Designing a nanobody against ribosomal protein bS6

The surface this nanobody covers is one face of a helix and a neighboring strand on small ribosomal subunit protein bS6 from Desulfurella. The helix mixes acidic side chains with hydrophobic ones, while the strand carries hydrophobic residues and positively charged lysines.

The target sequence is: MHYDFLYIVQPNVTDEEFDTMLLDVVSRIESNGGKVLKKAIWGKKQLAYPIKKYRQGIYVNLFYEAPPTVPKQIESFLALKDDILRQMTVKTLKKDIARLTLVAQKTENTETQSETN

The starting nanobody is: QVQLVESGGGLVQTGDSLRLSCAASGRTASRYDMGWFRQAPGKERELVAAITSRRGRPYYADFAKGRFTISRDNAKNMLYLRMSSLKPEDTAVYYCAAAIVIFEDFTEDDFDYWGQGTQVTVSS

A model of the two together, with the target as the first chain:
Amino acid sequence: MHYDFLYIVQPNVTDEEFDTMLLDVVSRIESNGGKVLKKAIWGKKQLAYPIKKYRQGIYVNLFYEAPPTVPKQIESFLALKDDILRQMTVKTLKKDIARLTLVAQKTENTETQSETN
Amino acid sequence: QVQLVESGGGLVQTGDSLRLSCAASGRTASRYDMGWFRQAPGKERELVAAITSRRGRPYYADFAKGRFTISRDNAKNMLYLRMSSLKPEDTAVYYCAAAIVIFEDFTEDDFDYWGQGTQVTVSS
């Protein structure tokens, strides 16, 4: 199954912390039988409302294929991390991955993503 | 954020060779996947070559195969592009780019960090 996964990192993490977190997420997807197909890093964006007292966050999208047990495993891993402000997974189709990336870039908000939860 | 600084560009003649260099900042720069892009006036930026951890050998765009060689020196945090048999159509600004991780495609949006570019001009 294909997944569009979004997570938002607090804006003041170091480059090394940010990079390590991304690599850890990718590694966990792959070690649980998944395959990451695409990433998009949208950069620092204004939040619609403050989360954990932050007004901005760094948006990261990962598009991956995995068994249906994997999304919850990834979300549980990130739920323990104070640097994660928000996360959301949406099931998608492989053919739609590039189109979904373009839509997310153009809208610059999480409303479409959060409405599926 | 990683900083990338290109050098080695300039004005050369058709048939010449040139080596571009890219200095990457930080002790972890060797962990990044890296590549060279170019942008000619009035054209979109295009991939020239890439080195990634997931691919066993460098990738080259068709126009670069046989003429250009990408390499890296992890001890010095340097990426190189050796260009030979240069043609006027190789005239462009050349950019060094880095990514935390690249999977299968090498499009511009897969790269997370970019240098300022170095001009290469090839006269006839």

Residues are numbered sequentially along each chain, without an antibody numbering scheme, and the binder's three variable loops are called CDR1, CDR2 and CDR3. All structures and outcomes here are computed, and none has been confirmed by experiment. Every change is made in the binder, on the best design so far, and is judged against it.

What does Arg54Phe do in CDR2? It is strongly disfavored by the calculation. Arg54 forms a salt bridge, a pairing of opposite charges, with Glu30 on the target helix. Phenylalanine has no charge to offer, and the variant cannot be placed reliably on the target. The lost bridge may be the cause, at least in this setting.

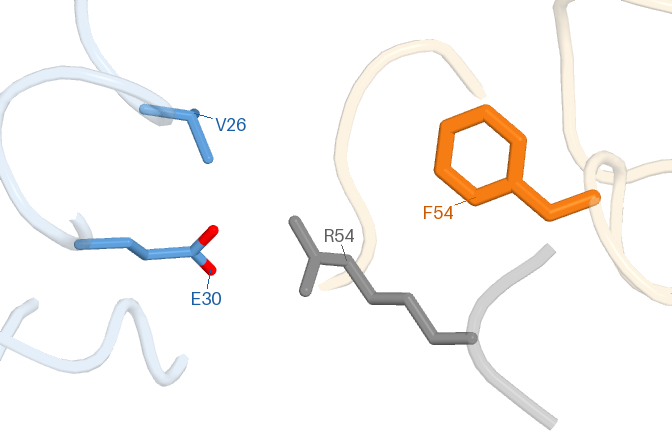
Arg54Phe is overlaid on the earlier pose, with the old side chain in gray, the new one in orange and target Val26 and Glu30 in blue. The close-ups each come from a single predicted structure, whose polar contacts are dashed; only those that persist from model to model count as bonds in the text.

How does Thr28Asp fare in CDR1? It comes out behind in the prediction. Thr28 has no steady contact with the target, yet with aspartate the binder's placement becomes uncertain. The contacts do not explain why.

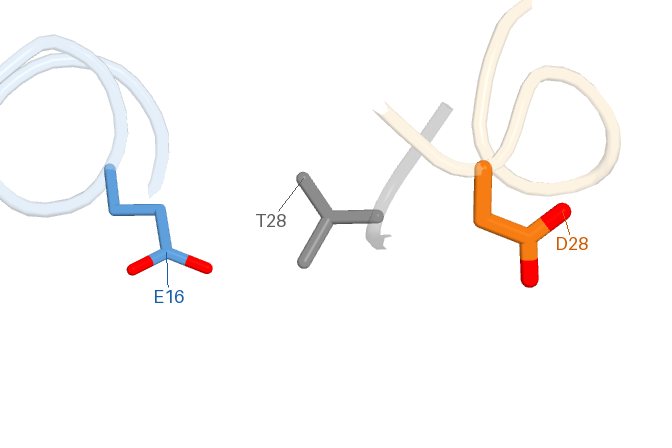
Thr28Asp is shown with target Glu16.

Does Pro58Thr make a difference in CDR2? The result is about level in silico, so the change is not kept. Neither residue steadily touches the target. Elsewhere, binder Arg31 gains contacts with target Leu23 and Asp24, binder Val101 trades target Leu23 for Val26, and CDR3 loses some of its contact with target Lys39. These gains and losses may cancel.

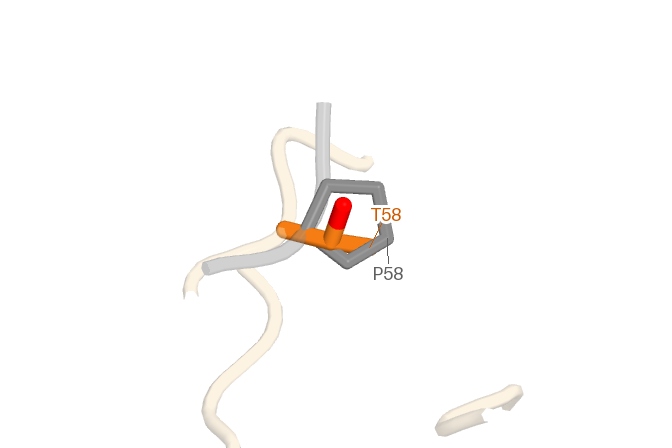
Pro58Thr is shown with the old binder laid onto the new pose and no target residue close enough to draw.

What about Phe103Met + Tyr113Glu, both in CDR3? The pair underperforms badly in silico. The Phe103 ring lies against target Val26 and the strand from Val36 to Lys39, while Tyr113 hydrogen bonds to target Asp19. No dependable arrangement emerges after the swap. Glutamate could repel Asp19, and methionine could fit the ring's space poorly, but the two effects cannot be separated.

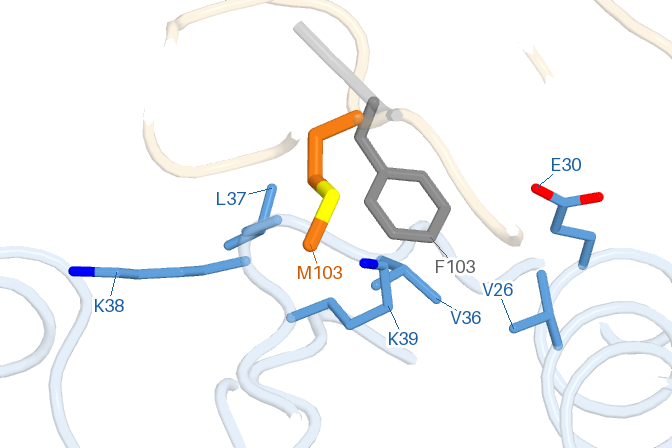
Phe103Met is shown among target Val26, Glu30 and Val36 through Lys39.

How does Arg54Met + Ile100Tyr compare? It comes out far behind in the prediction. Methionine cannot keep the salt bridge to target Glu30. Ile100, in CDR3, nestles against target Phe18, Asp19, Leu22 and Leu23, a largely hydrophobic patch where tyrosine may be too bulky. Either change could account for the variant's lack of a clear position.

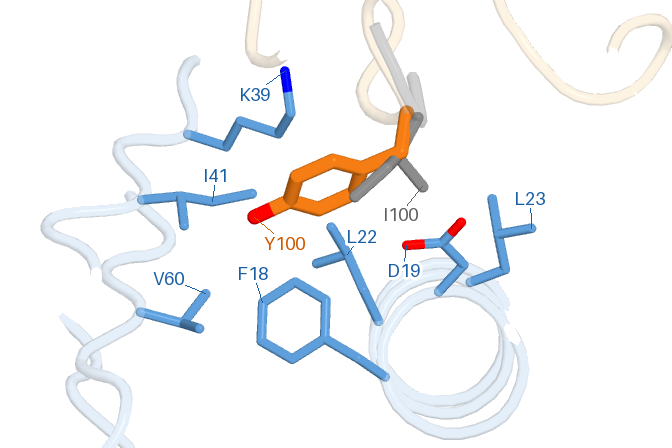
Ile100Tyr is overlaid on the earlier pose near target Phe18, Asp19, Leu22 and Leu23.

What follows from Arg31Asn + Tyr113Leu? The calculation disfavors it heavily. Arg31, in CDR1, only grazes target Asp19, Thr20 and Leu23, and asparagine is shorter and uncharged. Leucine has no hydroxyl to continue Tyr113's hydrogen bond to target Asp19. The modelled complex becomes uncertain. Both designs that replace Tyr113 suffer, which hints that this bond matters, though each carries a second change.

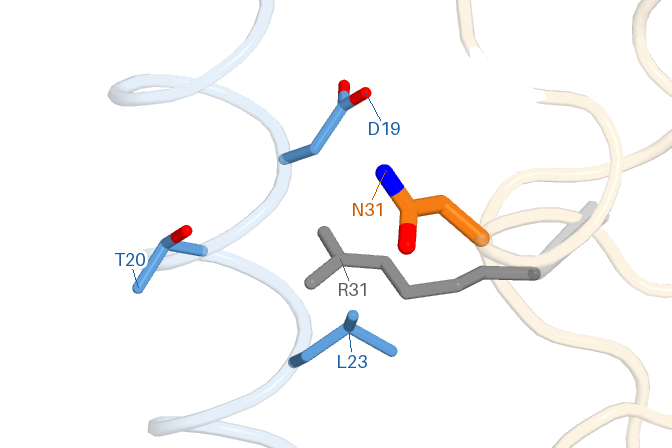
Arg31Asn is shown beside target Asp19, Thr20 and Leu23.

What happens with Asp112Phe in CDR3? It underperforms in silico by a wide margin. Asp112 forms a salt bridge with target Lys39, and with phenylalanine there the binder finds no convincing fit. Since this is a lone change, it suggests that a small acidic partner suits the lysine much better than a large neutral ring does.

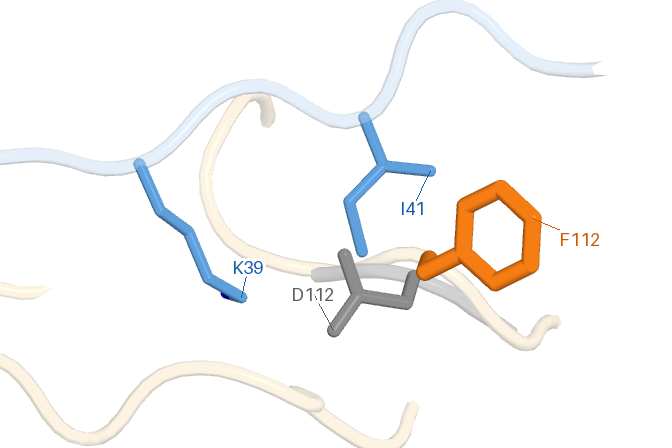
Asp112Phe is overlaid on the earlier pose beside target Lys39 and Ile41.

And Ile100Tyr on its own? It falls far behind in the prediction. Isoleucine's packing against the target helix gives way to an unresolved interface, even with binder Arg54 intact. A likely reading is that the space by target Leu22 and Leu23 accepts a compact, branched hydrocarbon more readily than a long ring with a polar tip.

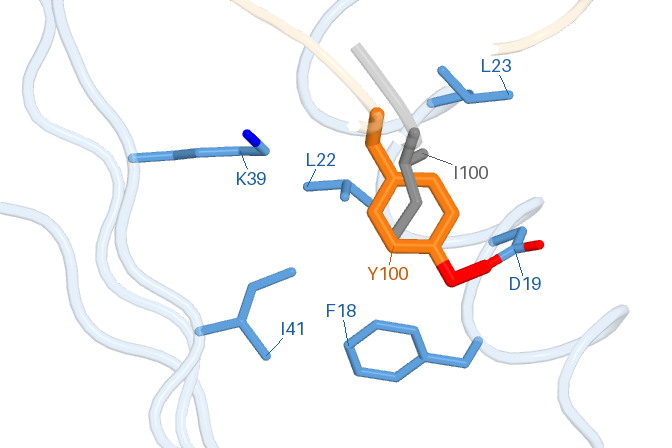
Ile100Tyr is shown among target Phe18, Asp19, Leu22, Leu23, Lys39 and Ile41.

Where does Arg54His + Asp112Val land? It is sharply disfavored by the calculation. The original residues make salt bridges to target Glu30 and Lys39, respectively. Histidine is shorter than arginine and mostly neutral, valine is nonpolar, and the variant has no trustworthy placement. Losing charge pairs on both helix and strand is a plausible cause, though the share of each is unknown.

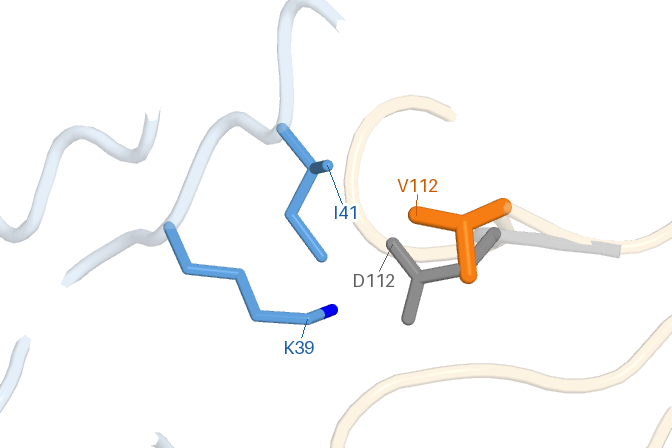
Asp112Val is overlaid on the earlier pose next to target Lys39 and Ile41.

What is the effect of Ile100Thr? This design greatly underperforms in silico. Threonine branches like isoleucine but is smaller and polar, so it offers target Phe18, Leu22 and Leu23 less hydrophobic surface, and no firm docking is predicted. Together with the tyrosine result, this suggests that both size and nonpolar character count here.

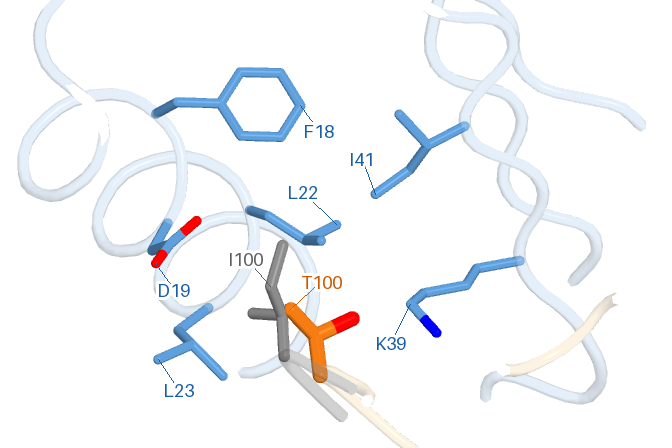
Ile100Thr is overlaid on the earlier pose near target Phe18, Asp19, Leu22 and Leu23.

How does Arg54Phe + Phe103Gly turn out? It comes out ahead in the prediction and replaces the starting nanobody as the best design so far. Phe54 rests against target Glu30 and Ser31 in place of the salt bridge, and Gly103 only brushes target Val36 and Leu37. The binder shifts: its Arg31 and Tyr32 now lean on target Leu23, and Arg31 pairs with target Asp24. Binder Val101 gives up Leu23 and its backbone hydrogen bond with target Lys39, while binder Glu104 loses its bridge to target Lys35.

Arg54Phe alone is strongly disfavored, so adding the glycine reverses its outcome. Perhaps removing the large CDR3 ring lets the binder settle where Phe54 is useful. Whether Phe103Gly would help alone is untested.

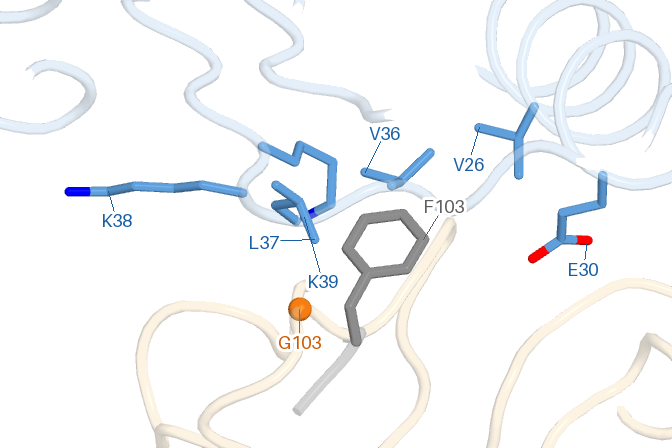
Phe103Gly is shown with target Val26, Glu30 and Val36 through Lys39.

On this new background, what does Tyr32Asn + Asp110Glu do? The calculation strongly disfavors it. Tyr32, in CDR1, hydrogen bonds to target Asp19 and lies against Asp19 and Leu23, while Asp110, in CDR3, has a backbone hydrogen bond with target Lys39. The variant's position is left in doubt. Asparagine may be too short to do both of tyrosine's jobs, although the longer glutamate could also be responsible.

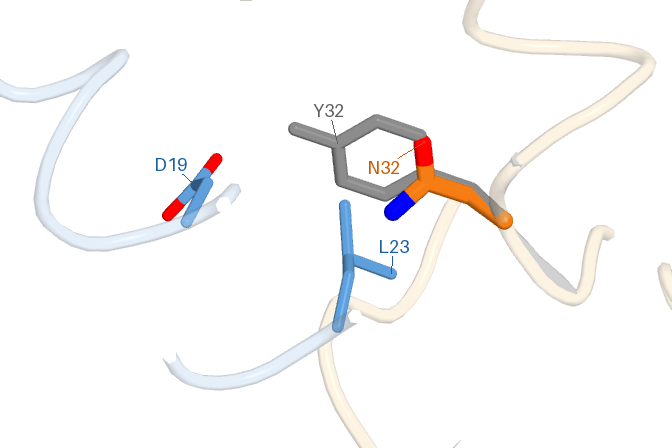
Tyr32Asn is overlaid on the earlier pose by target Asp19 and Leu23.

How does Thr28Asp fare alongside Phe54 and Gly103? It is favored by the calculation and is carried forward. Neither threonine nor aspartate holds a steady target contact, but nearby binder Arg31 gains a hydrogen bond to the backbone of target Leu23. The benefit may be indirect, through the shape of CDR1. The same change is disfavored in the starting nanobody, so its value depends on the surrounding design.

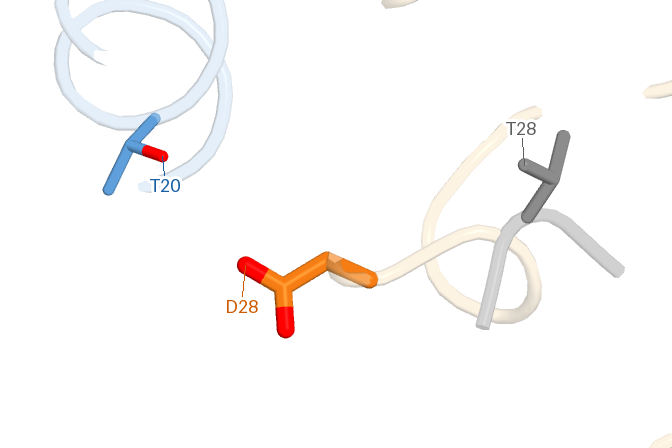
Thr28Asp is shown near target Thr20, with the old binder laid onto the new pose.

What does Glu104Met bring to CDR3? It comes out far behind in the prediction. Glu104 now sits against target Leu37, shares a backbone-to-backbone hydrogen bond with it, and forms a salt bridge with target Lys94. Met104 instead touches Leu23 on the target helix, as the binder shifts and its Tyr113 stops packing against target Asp19. The glutamate's charge may help keep the loop aligned with the strand.

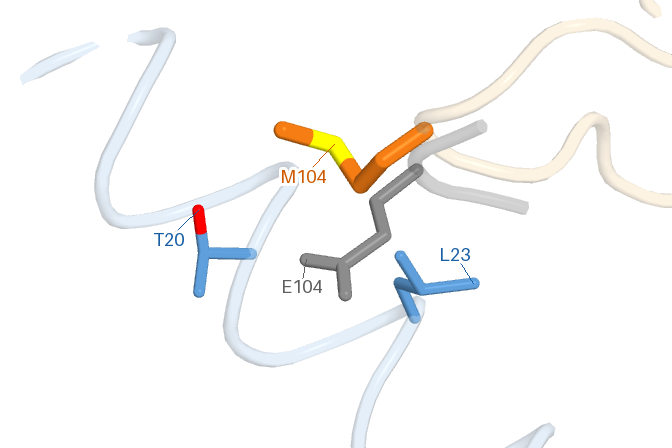
Glu104Met is shown near target Thr20 and Leu23, with the old binder laid onto the new pose.

What about Ala29Phe + Arg31Tyr in CDR1? The pair underperforms severely in silico. Ala29 has no lasting target contact, but Arg31 packs against target Leu23, hydrogen bonds to its backbone and pairs with target Asp24. With the two rings, no reliable complex emerges. Tyrosine cannot supply the salt bridge, which may explain the drop, though added bulk at position 29 could contribute.

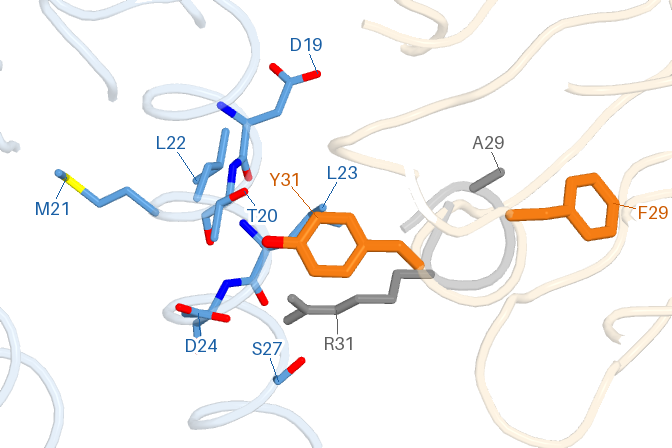
Ala29Phe + Arg31Tyr is overlaid on the earlier pose along target Asp19 through Asp24 and Ser27.

How does Tyr32Arg compare? It is disfavored by the calculation. Arginine turns the hydrogen bond with target Asp19 into a salt bridge and still touches target Leu23. Binder Arg27 also pairs with target Glu16, and binder Asp28 reaches target Thr20 and Leu23. However, neither binder position 32 nor Tyr113 now packs against Asp19. That ring packing may be worth more than the new polar contacts, which must compete with water.

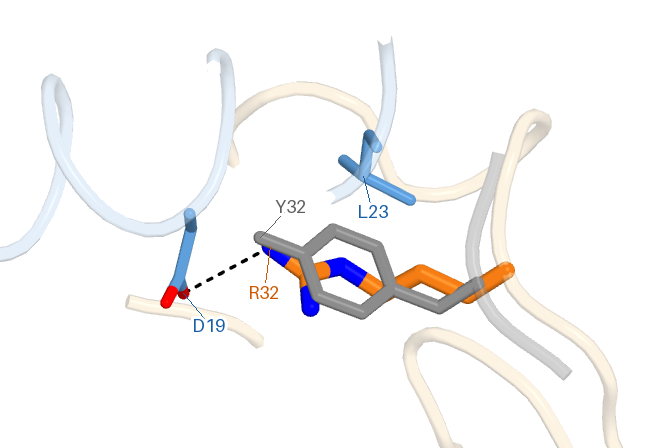
Tyr32Arg is shown with target Asp19 and Leu23.

What happens with Phe54Pro in CDR2? It comes out behind in the prediction. Phe54 lies against target Glu30, whereas proline makes no steady contact. The ring therefore seems to contribute in this arrangement, although proline's constrained backbone could also alter the loop.

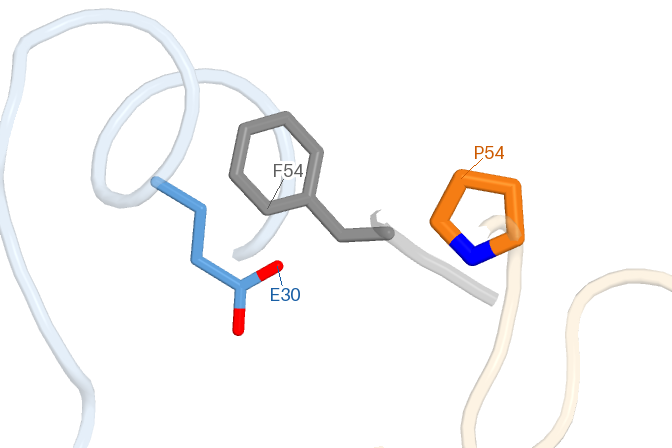
Phe54Pro is shown beside target Glu30.

Where does Ile100Phe + Asp112Asn land? It is heavily disfavored by the calculation. Ile100 fits against target Asp19, Leu22 and Leu23, and Asp112 still pairs with target Lys39. Phenylalanine adds bulk, asparagine keeps aspartate's shape without its charge, and the binder can no longer be placed with confidence. Either could be the cause, in keeping with the earlier changes at both positions.

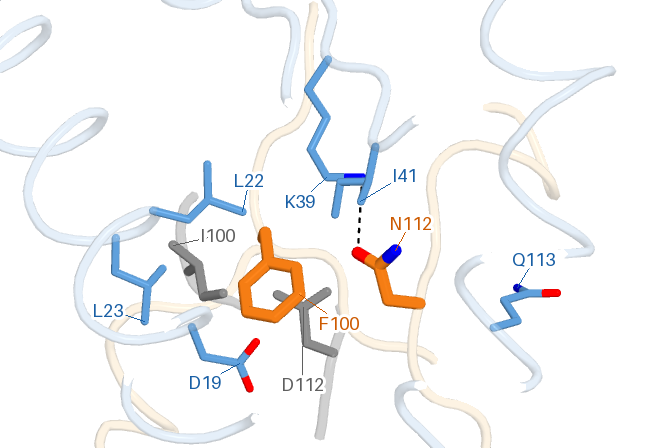
Ile100Phe + Asp112Asn is shown with target Asp19, Leu22, Leu23, Lys39, Ile41 and Gln113.

The best design overall carries Thr28Asp + Arg54Phe + Phe103Gly. It comes out far ahead of the starting nanobody in the prediction, and its interface is modelled with confidence.

Its sequence is: QVQLVESGGGLVQTGDSLRLSCAASGRDASRYDMGWFRQAPGKERELVAAITSFRGRPYYADFAKGRFTISRDNAKNMLYLRMSSLKPEDTAVYYCAAAIVIGEDFTEDDFDYWGQGTQVTVSS

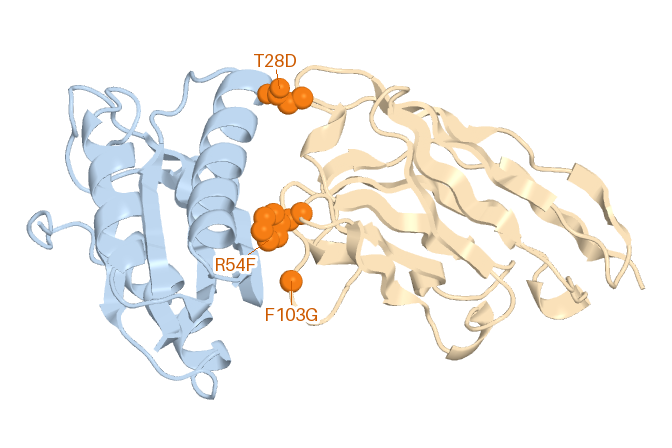
The whole final complex shows the target in pale blue and the binder in pale orange, with orange spheres marking the side chains that differ from the start.

On the target helix, the predictions favor a compact hydrophobic side chain surrounded by residues that combine packing with polar bonds. Binder Ile100 supplies the hydrophobic piece against target Leu22 and Leu23. Binder Tyr32 and Tyr113 lie against target Asp19 and hydrogen bond to it, while binder Arg31 spans target Leu23 and Asp24. Toward the target's lysines, the predictions favor acids: binder Asp112 for Lys39 and Glu104 for Lys94. Packing by binder Val101 and backbone hydrogen bonds involving Glu104 and Asp110 complete the contact with the strand.

The calculations argue against aromatic or small polar residues at binder position 100, against neutralizing 104 or 112, and against trading Tyr32 for arginine just to gain a salt bridge. They favor Phe54 against target Glu30 when Gly103 accompanies it, and Asp28 once that pair is in place, so those three changes are best treated as a set.